The target is an ATPase from Pseudomonadota, possibly a single domain of it: MRAANLPHCDEAGEPDQRSQQTDAARAAKFPARFDSGDLEWLFAQVFLAAYDTRLEGGADEPVYLPGAPNRILYTRDYFRSALHEVAHWCVAGAERRTREDYGYWYAPDGRDAAQQANFLHVEVAPQALELLFCAACGHDFRVSLDNLSGDAGEDGPFARAVHQEALRRLAMAADQRWVRWMRALSARYRDGAAVTPDCLQAVHSFG

The starting design is an 80-residue minibinder: MSEYALVLFEIQLDELAEVDEEIAKKQKELKKIIKKLKEDPENKDKYLEQFENVLESSEKIPQDFIDKIVERLKEIIEAS

Predicted structure:
Amino acid sequence: MRAANLPHCDEAGEPDQRSQQTDAARAAKFPARFDSGDLEWLFAQVFLAAYDTRLEGGADEPVYLPGAPNRILYTRDYFRSALHEVAHWCVAGAERRTREDYGYWYAPDGRDAAQQANFLHVEVAPQALELLFCAACGHDFRVSLDNLSGDAGEDGPFARAVHQEALRRLAMAADQRWVRWMRALSARYRDGAAVTPDCLQAVHSFG
Amino acid sequence: MSEYALVLFEIQLDELAEVDEEIAKKQKELKKIIKKLKEDPENKDKYLEQFENVLESSEKIPQDFIDKIVERLKEIIEAS
């Protein structure tokens, strides 16, 4: 069972206080900590004015739709899926953001071994960013391997590559789009605390 | 005044400076004013006016855009 979020996250208000619609005991104890609607609101606060881009849930499969505004669609209400798509958006060049894009890993006919190796090669960077975003939220992270359908654990070499890339990017972090998104996430979920190597270790599930 | 909302506003400003050359020219001064807002909230109306004046000193930033960003900051200041 995925973490269930209320479908109505009020973008105008504080997500914790308004979206709970709960009695005092429930609100005080464990509100829906990881509600993807909060990410949609946060994304708009940071990026809408600059990039005319919104993060939007409810899709059956992820897709980037150029328009006014541009729309990053993530799967249903899945918190990790939203972070995953933002990670890809942060890695993608400006040319990709001006056309419809179903993501790198959608090959409807499946992949042969050479295609799978290329997929893993290009996925290290966006999944490293996703790990950093999860660390900024305090949300568990596990690598995604498309054709193994295997979140049954992790692929050891790929998970290690993702982790090392996240450490490399964290050490070299300059003021740029993914760093600013990481800061916004930490402001929302961790009271602005810095993301450190220990944070990455704490959330990364190797299996 | 909400510290969390002000952090998000500062991040938004950094993103705007990334894509808008006129805002980038003003970024350092605008961020100094935000710092003053954090350190001296009793003079927040003064700093709001200073922030607006810095943006309005540019001939190329559309006034309706300035009005939107200043209103956002005003809402943050007054929400406390």

The site joins two mostly helical stretches of the target: W41 to Y51, which is largely nonpolar, and D175 to R188, which is rich in arginine. The binder lays its first helix across both, while R72 on its fourth helix hydrogen-bonds to target Q45. All structures and outcomes here are computed, not measured. Each trial makes one edit to the running best, initially the starting design.

Q: Binder E15 rests against target F47, Y51 and R180, with a hydrogen bond to Y51 and a salt bridge to R180. Is predicted binding tighter or looser after E15L?

A: Looser, so E15 stays. Leucine touches target V46, F47 and R180 but makes neither polar bond. Binder D14 gains a salt bridge to R180, without rescuing the design. A sizeable, wholly nonpolar side chain may sit poorly beside the target's arginine.

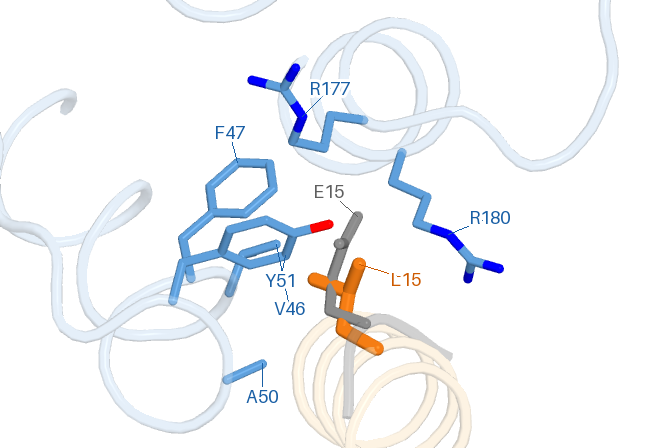
E15L, with the old side chain in gray, the new one in orange, and target residues including F47, Y51 and R180 in blue. The close-ups each come from a single predicted structure, whose polar contacts are dashed; the description keeps to bonds found in a majority of the models.

Q: Binder E18 also forms a salt bridge with target R180. What does E18V do to predicted target engagement?

A: It strengthens it, and E18V enters the running best. Valine only brushes target Y51 and R180, while binder Q12 gains a hydrogen bond to the backbone of target Q45. A compact nonpolar group may suit this edge of the interface better than another charge.

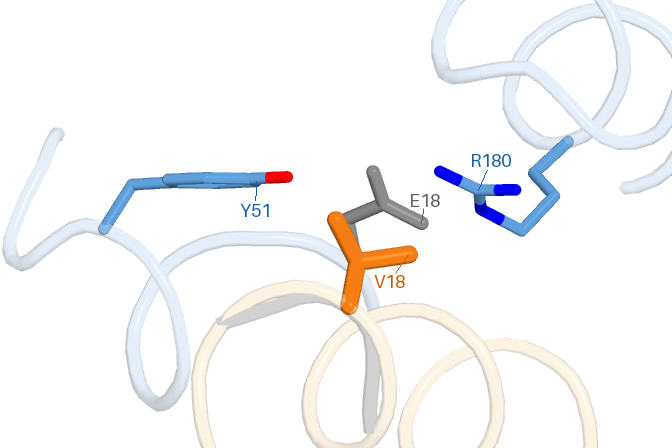
E18V beside target Y51 and R180.

Q: Binder V18 lightly touches target Y51 and R180. Up, down or flat: where does V18G send predicted binding?

A: Far down, and V18 stays. Glycine makes no lasting contact with the target. Losing so light a touch hardly explains the drop, so glycine's flexibility may also be destabilizing the helix.

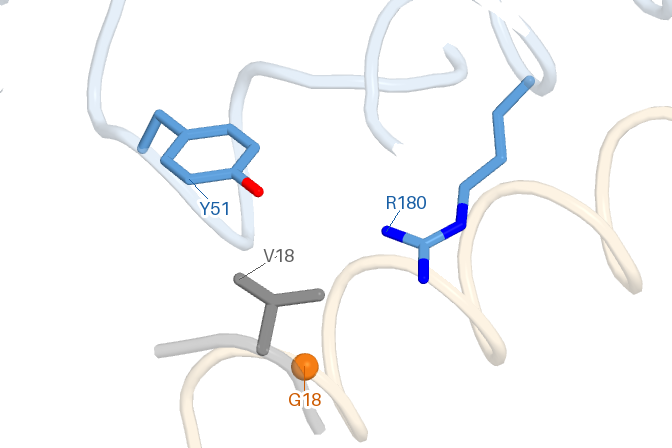
V18G with target Y51 and R180.

Q: E15F puts an aromatic ring where the binder's glutamate meets target F47, Y51 and R180. How does it affect computed affinity?

A: Computed affinity falls sharply, and the edit is dropped. The variant cannot be placed reliably on the target, so its contacts are unknown. The ring is plausibly too bulky for this partly polar spot.

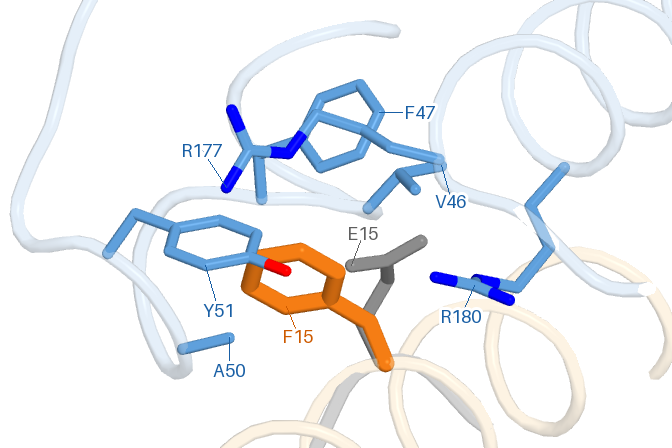
E15F overlaid on the earlier design's pose, near target F47, Y51 and R180.

Q: Binder I11 nestles among target V46, R180, R183 and A184. Should we expect tighter or looser binding after I11W?

A: Much looser in the prediction, so I11 stays. No dependable bound arrangement emerges. This position lies where the target's two stretches meet, and there is probably too little room for tryptophan's double ring.

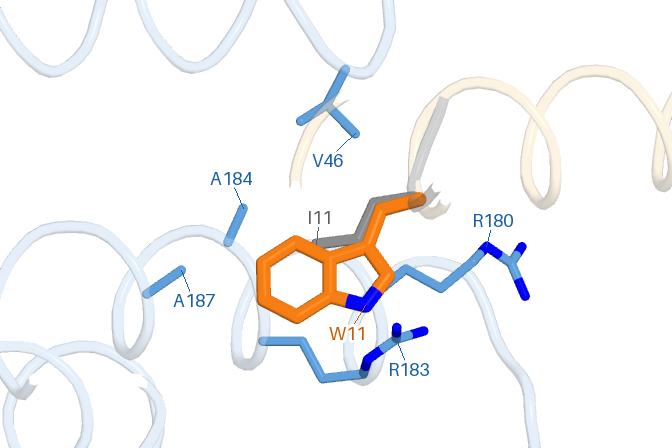
I11W overlaid on the earlier design's pose, among target V46, R180, R183 and A184.

Q: Binder L16 lies against target A49 and A50. What consequence do you predict for engagement from L16F?

A: Probably much weaker engagement, and L16 is kept. The variant's position on the target is uncertain. Alanines offer a shallow surface, which a rigid ring may fit less readily than leucine does.

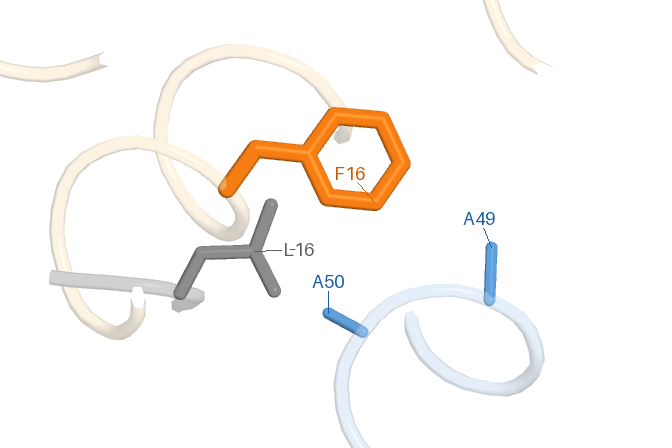
L16F beside target A49 and A50.

Q: I11T puts a smaller, polar residue at the binder position that contacts target V46, R180, R183 and A184. Is modelled binding up, down or flat?

A: Steeply down, with no trustworthy placement, so I11 remains. Threonine likely supplies too little nonpolar surface and buries a hydroxyl group. Together with I11W, this suggests a pocket selective for both size and hydrophobicity.

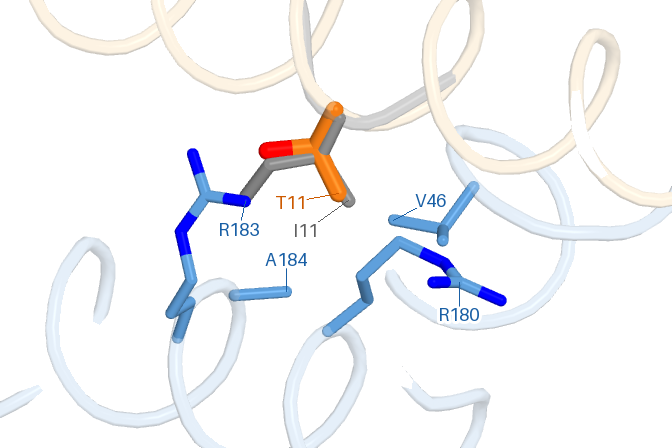
I11T overlaid on the earlier design's pose, with target V46, R180, R183 and A184.

Q: Binder L8 touches target W41, L42, Q45 and A184. What is the effect of L8I on predicted affinity?

A: Predicted affinity decreases greatly, and L8 stays. Isoleucine keeps the other contacts but loses W41. Branching next to the backbone may place its bulk awkwardly, though the contacts alone do not explain so large a fall.

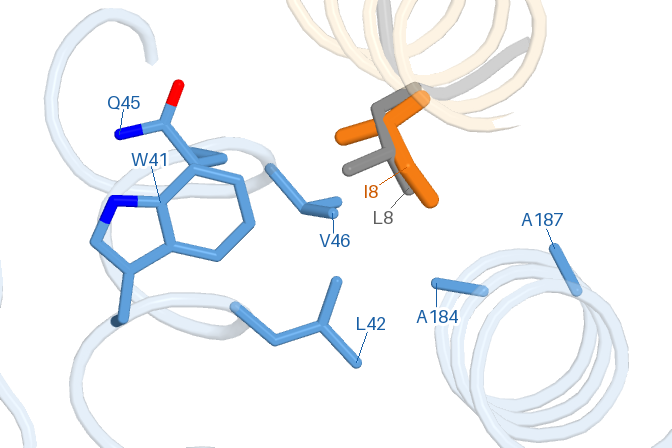
L8I among target W41, L42, Q45 and A184.

Q: E15W brings the largest side chain to the binder position facing target F47, Y51 and R180. Is computed binding tighter or looser?

A: Far looser, and the edit is set aside. The prediction settles on no clear complex. As with phenylalanine, the likely trouble is a large ring crowding the target.

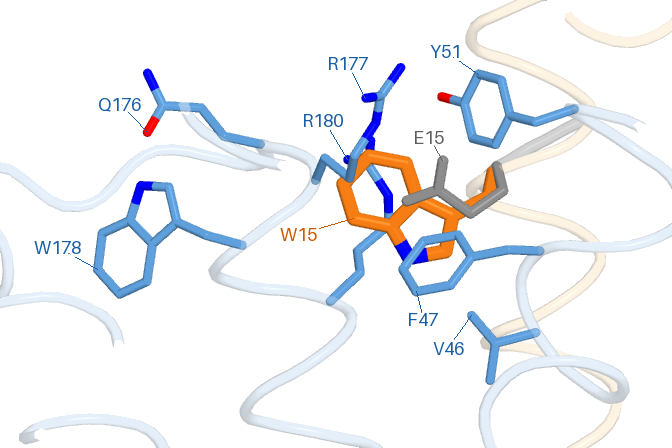
E15W overlaid on the earlier design's pose, near target F47, Y51, R177 and R180.

Q: Binder V19 sits against target A50 and Y51. How would you expect V19Y to change engagement?

A: Engagement is predicted to be much weaker, so V19 stays. There is no reliable bound structure from which to read new contacts. Tyrosine may simply overfill a space that accommodates valine.

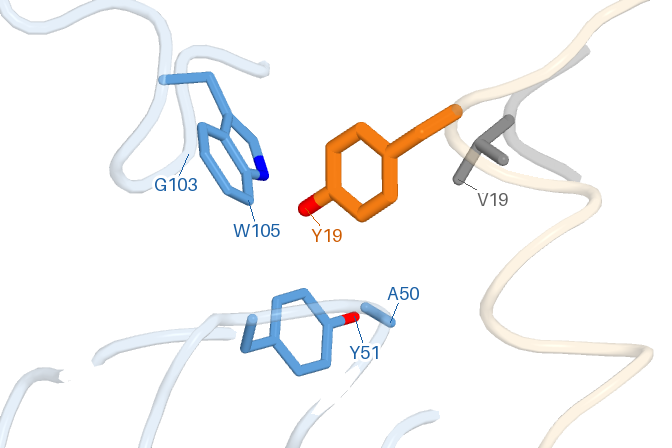
V19Y with target A50, Y51, G103 and W105.

Q: Binder Q12 hydrogen-bonds to the backbone of target Q45. Does predicted binding go up, go down or stay flat with Q12M?

A: Up, and Q12M joins E18V in the running best. Methionine gives up the hydrogen bond and lies against target V46 and A49, while binder E15 gains contact with target A50. Covering this nonpolar patch is probably worth more than a hydrogen bond for which water competes.

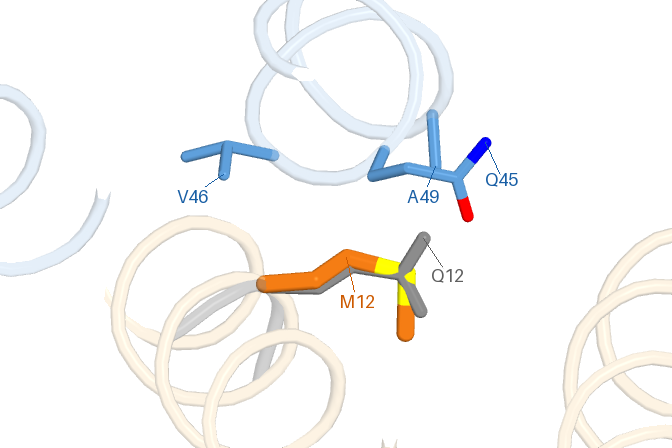
Q12M beside target Q45, V46 and A49.

Q: Binder E15 now touches target F47, A50, Y51 and R180, hydrogen-bonds to Y51 and forms salt bridges with R177 and R180. What does E15G do to computed affinity?

A: It has no discernible effect, and the running best keeps E15. Glycine merely grazes target A50 and R180. The glutamate's bonds may bring little net gain once the cost of shedding water is paid. If so, leucine and the aromatics suffer more from the nonpolar bulk they add than from the bonds they remove, although those trials lack M12.

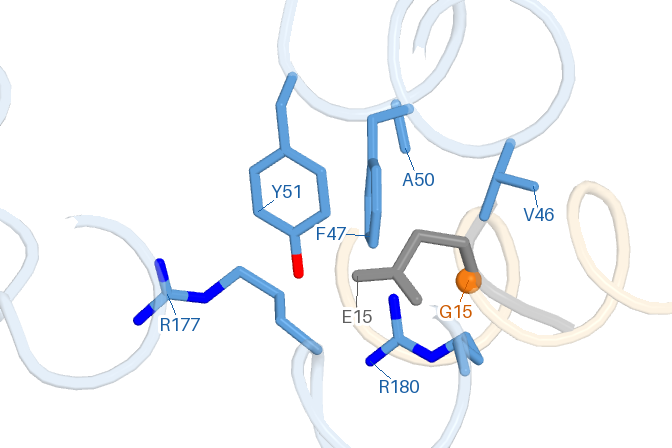
E15G with target F47, A50, Y51, R177 and R180.

Q: Binder V18 skims target Y51 and R180. Is modelled binding tighter or looser after V18N?

A: Looser, so V18 is retained. Asparagine does settle against R180, but closer contact need not be favorable. It is polar and forms helices poorly, and either trait could put it behind valine.

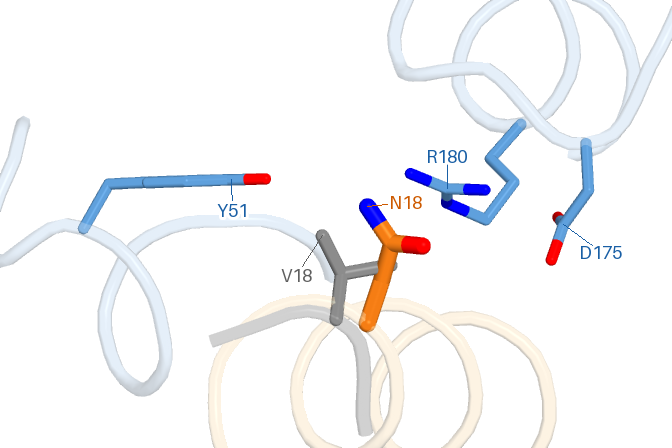
V18N near target Y51, D175 and R180.

Q: L8V shortens the binder side chain that meets target W41, L42, Q45 and A184. What do you predict for engagement?

A: Probably no change, and L8 stays. Valine holds only L42 and Q45, and binder M12 loses target A49. Valine shares isoleucine's branching and its loss of W41, so neither alone explains L8I. Isoleucine's extra carbon may matter, or the presence of M12 here, but the contacts do not settle it.

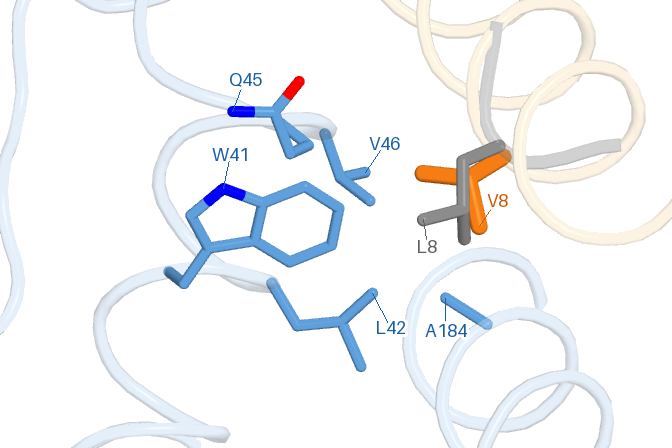
L8V among target W41, L42, Q45 and A184.

Q: Binder I11 occupies the space between target V46, R180, R183 and A184. Up, down or flat: how does I11L affect predicted binding?

A: Up, and I11L is carried forward. Leucine touches the same target residues. Binder D14 now leans on target R180 and sits near the like-charged D175, while binder E15 loses target A50. Leucine has isoleucine's size and hydrophobicity, so the gain may come from a better-fitting shape or its stronger preference for helices.

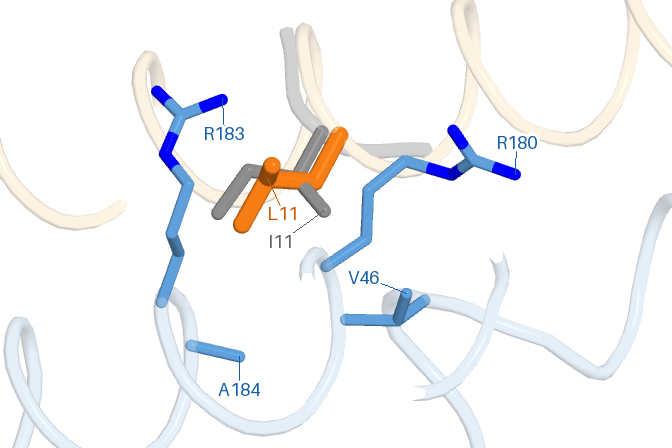
I11L among target V46, R180, R183 and A184.

Q: Binder L16 covers target A49 and A50. How does L16E affect modelled affinity?

A: Modelled affinity drops steeply, and L16 remains. No convincing bound arrangement is found. Alanine side chains offer a charge no partner, so this edit and L16F together suggest a need for a nonpolar residue of moderate size.

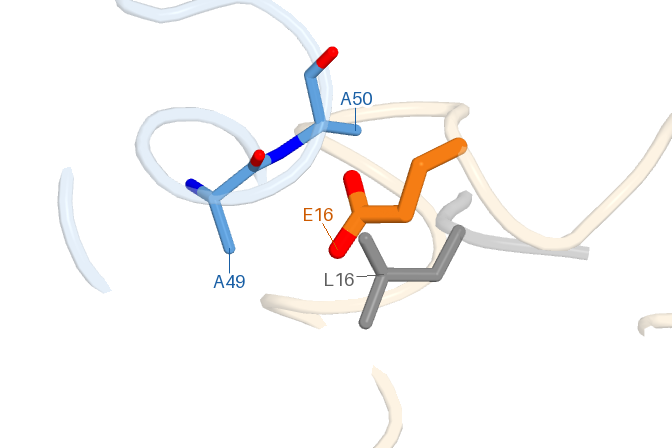
L16E overlaid on the earlier design's pose, beside target A49 and A50.

Q: Binder V7 makes glancing contact with target A187. Is predicted binding tighter or looser after V7A?

A: Neither, really, so V7 stays. Alanine has no persistent target contact, and binder D14 loses its contact with target R180 and its closeness to D175. Position 7 appears peripheral to the interface.

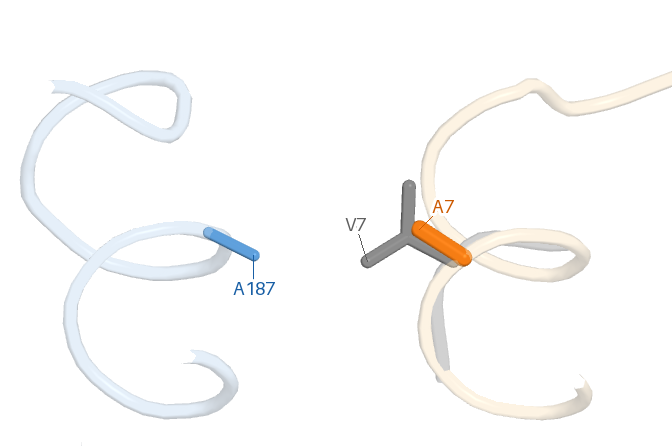
V7A beside target A187.

The best design overall carries I11L, Q12M and E18V: MSEYALVLFELMLDELAVVDEEIAKKQKELKKIIKKLKEDPENKDKYLEQFENVLESSEKIPQDFIDKIVERLKEIIEAS

It is predicted to bind far better than the starting design, and its interface is modelled with confidence.

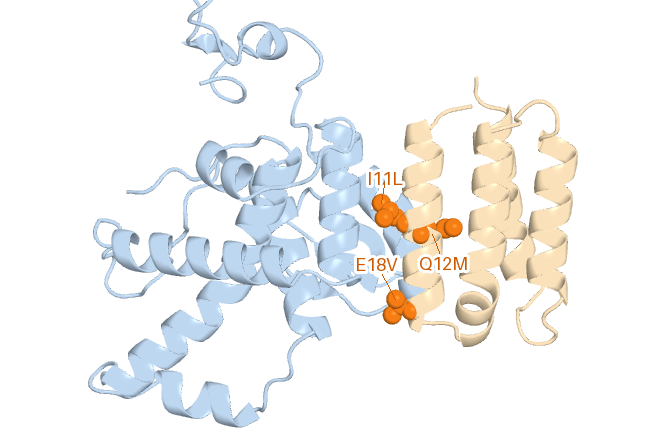
The whole final complex, with the target in pale blue, the binder in pale orange, and the side chains changed by I11L, Q12M and E18V as orange spheres.

Against this target, the predictions favor a helix bearing moderately sized nonpolar side chains. Binder position 11 does best with leucine between target V46 and the helix carrying R180, and position 12 gains from methionine over target V46 and A49. Binder L16 and V19 cover the target's A49 to Y51 patch, and valine is the best residue tried at position 18. Position 8 accepts leucine or, at least alongside M12, valine.

Binder Y4, against target W41, A187 and R188, and binder R72, against target Q45, also belong to the interface, as does binder D14 beside target R180, but no edit tests them. Position 15 accepts glutamate or glycine, so its salt bridges appear dispensable.

The predictions disfavor aromatic rings at binder positions 11, 15, 16 and 19, and polar replacements such as threonine at 11 or glutamate at 16. They also weigh against leucine at 15, isoleucine at 8, and glycine or asparagine at 18.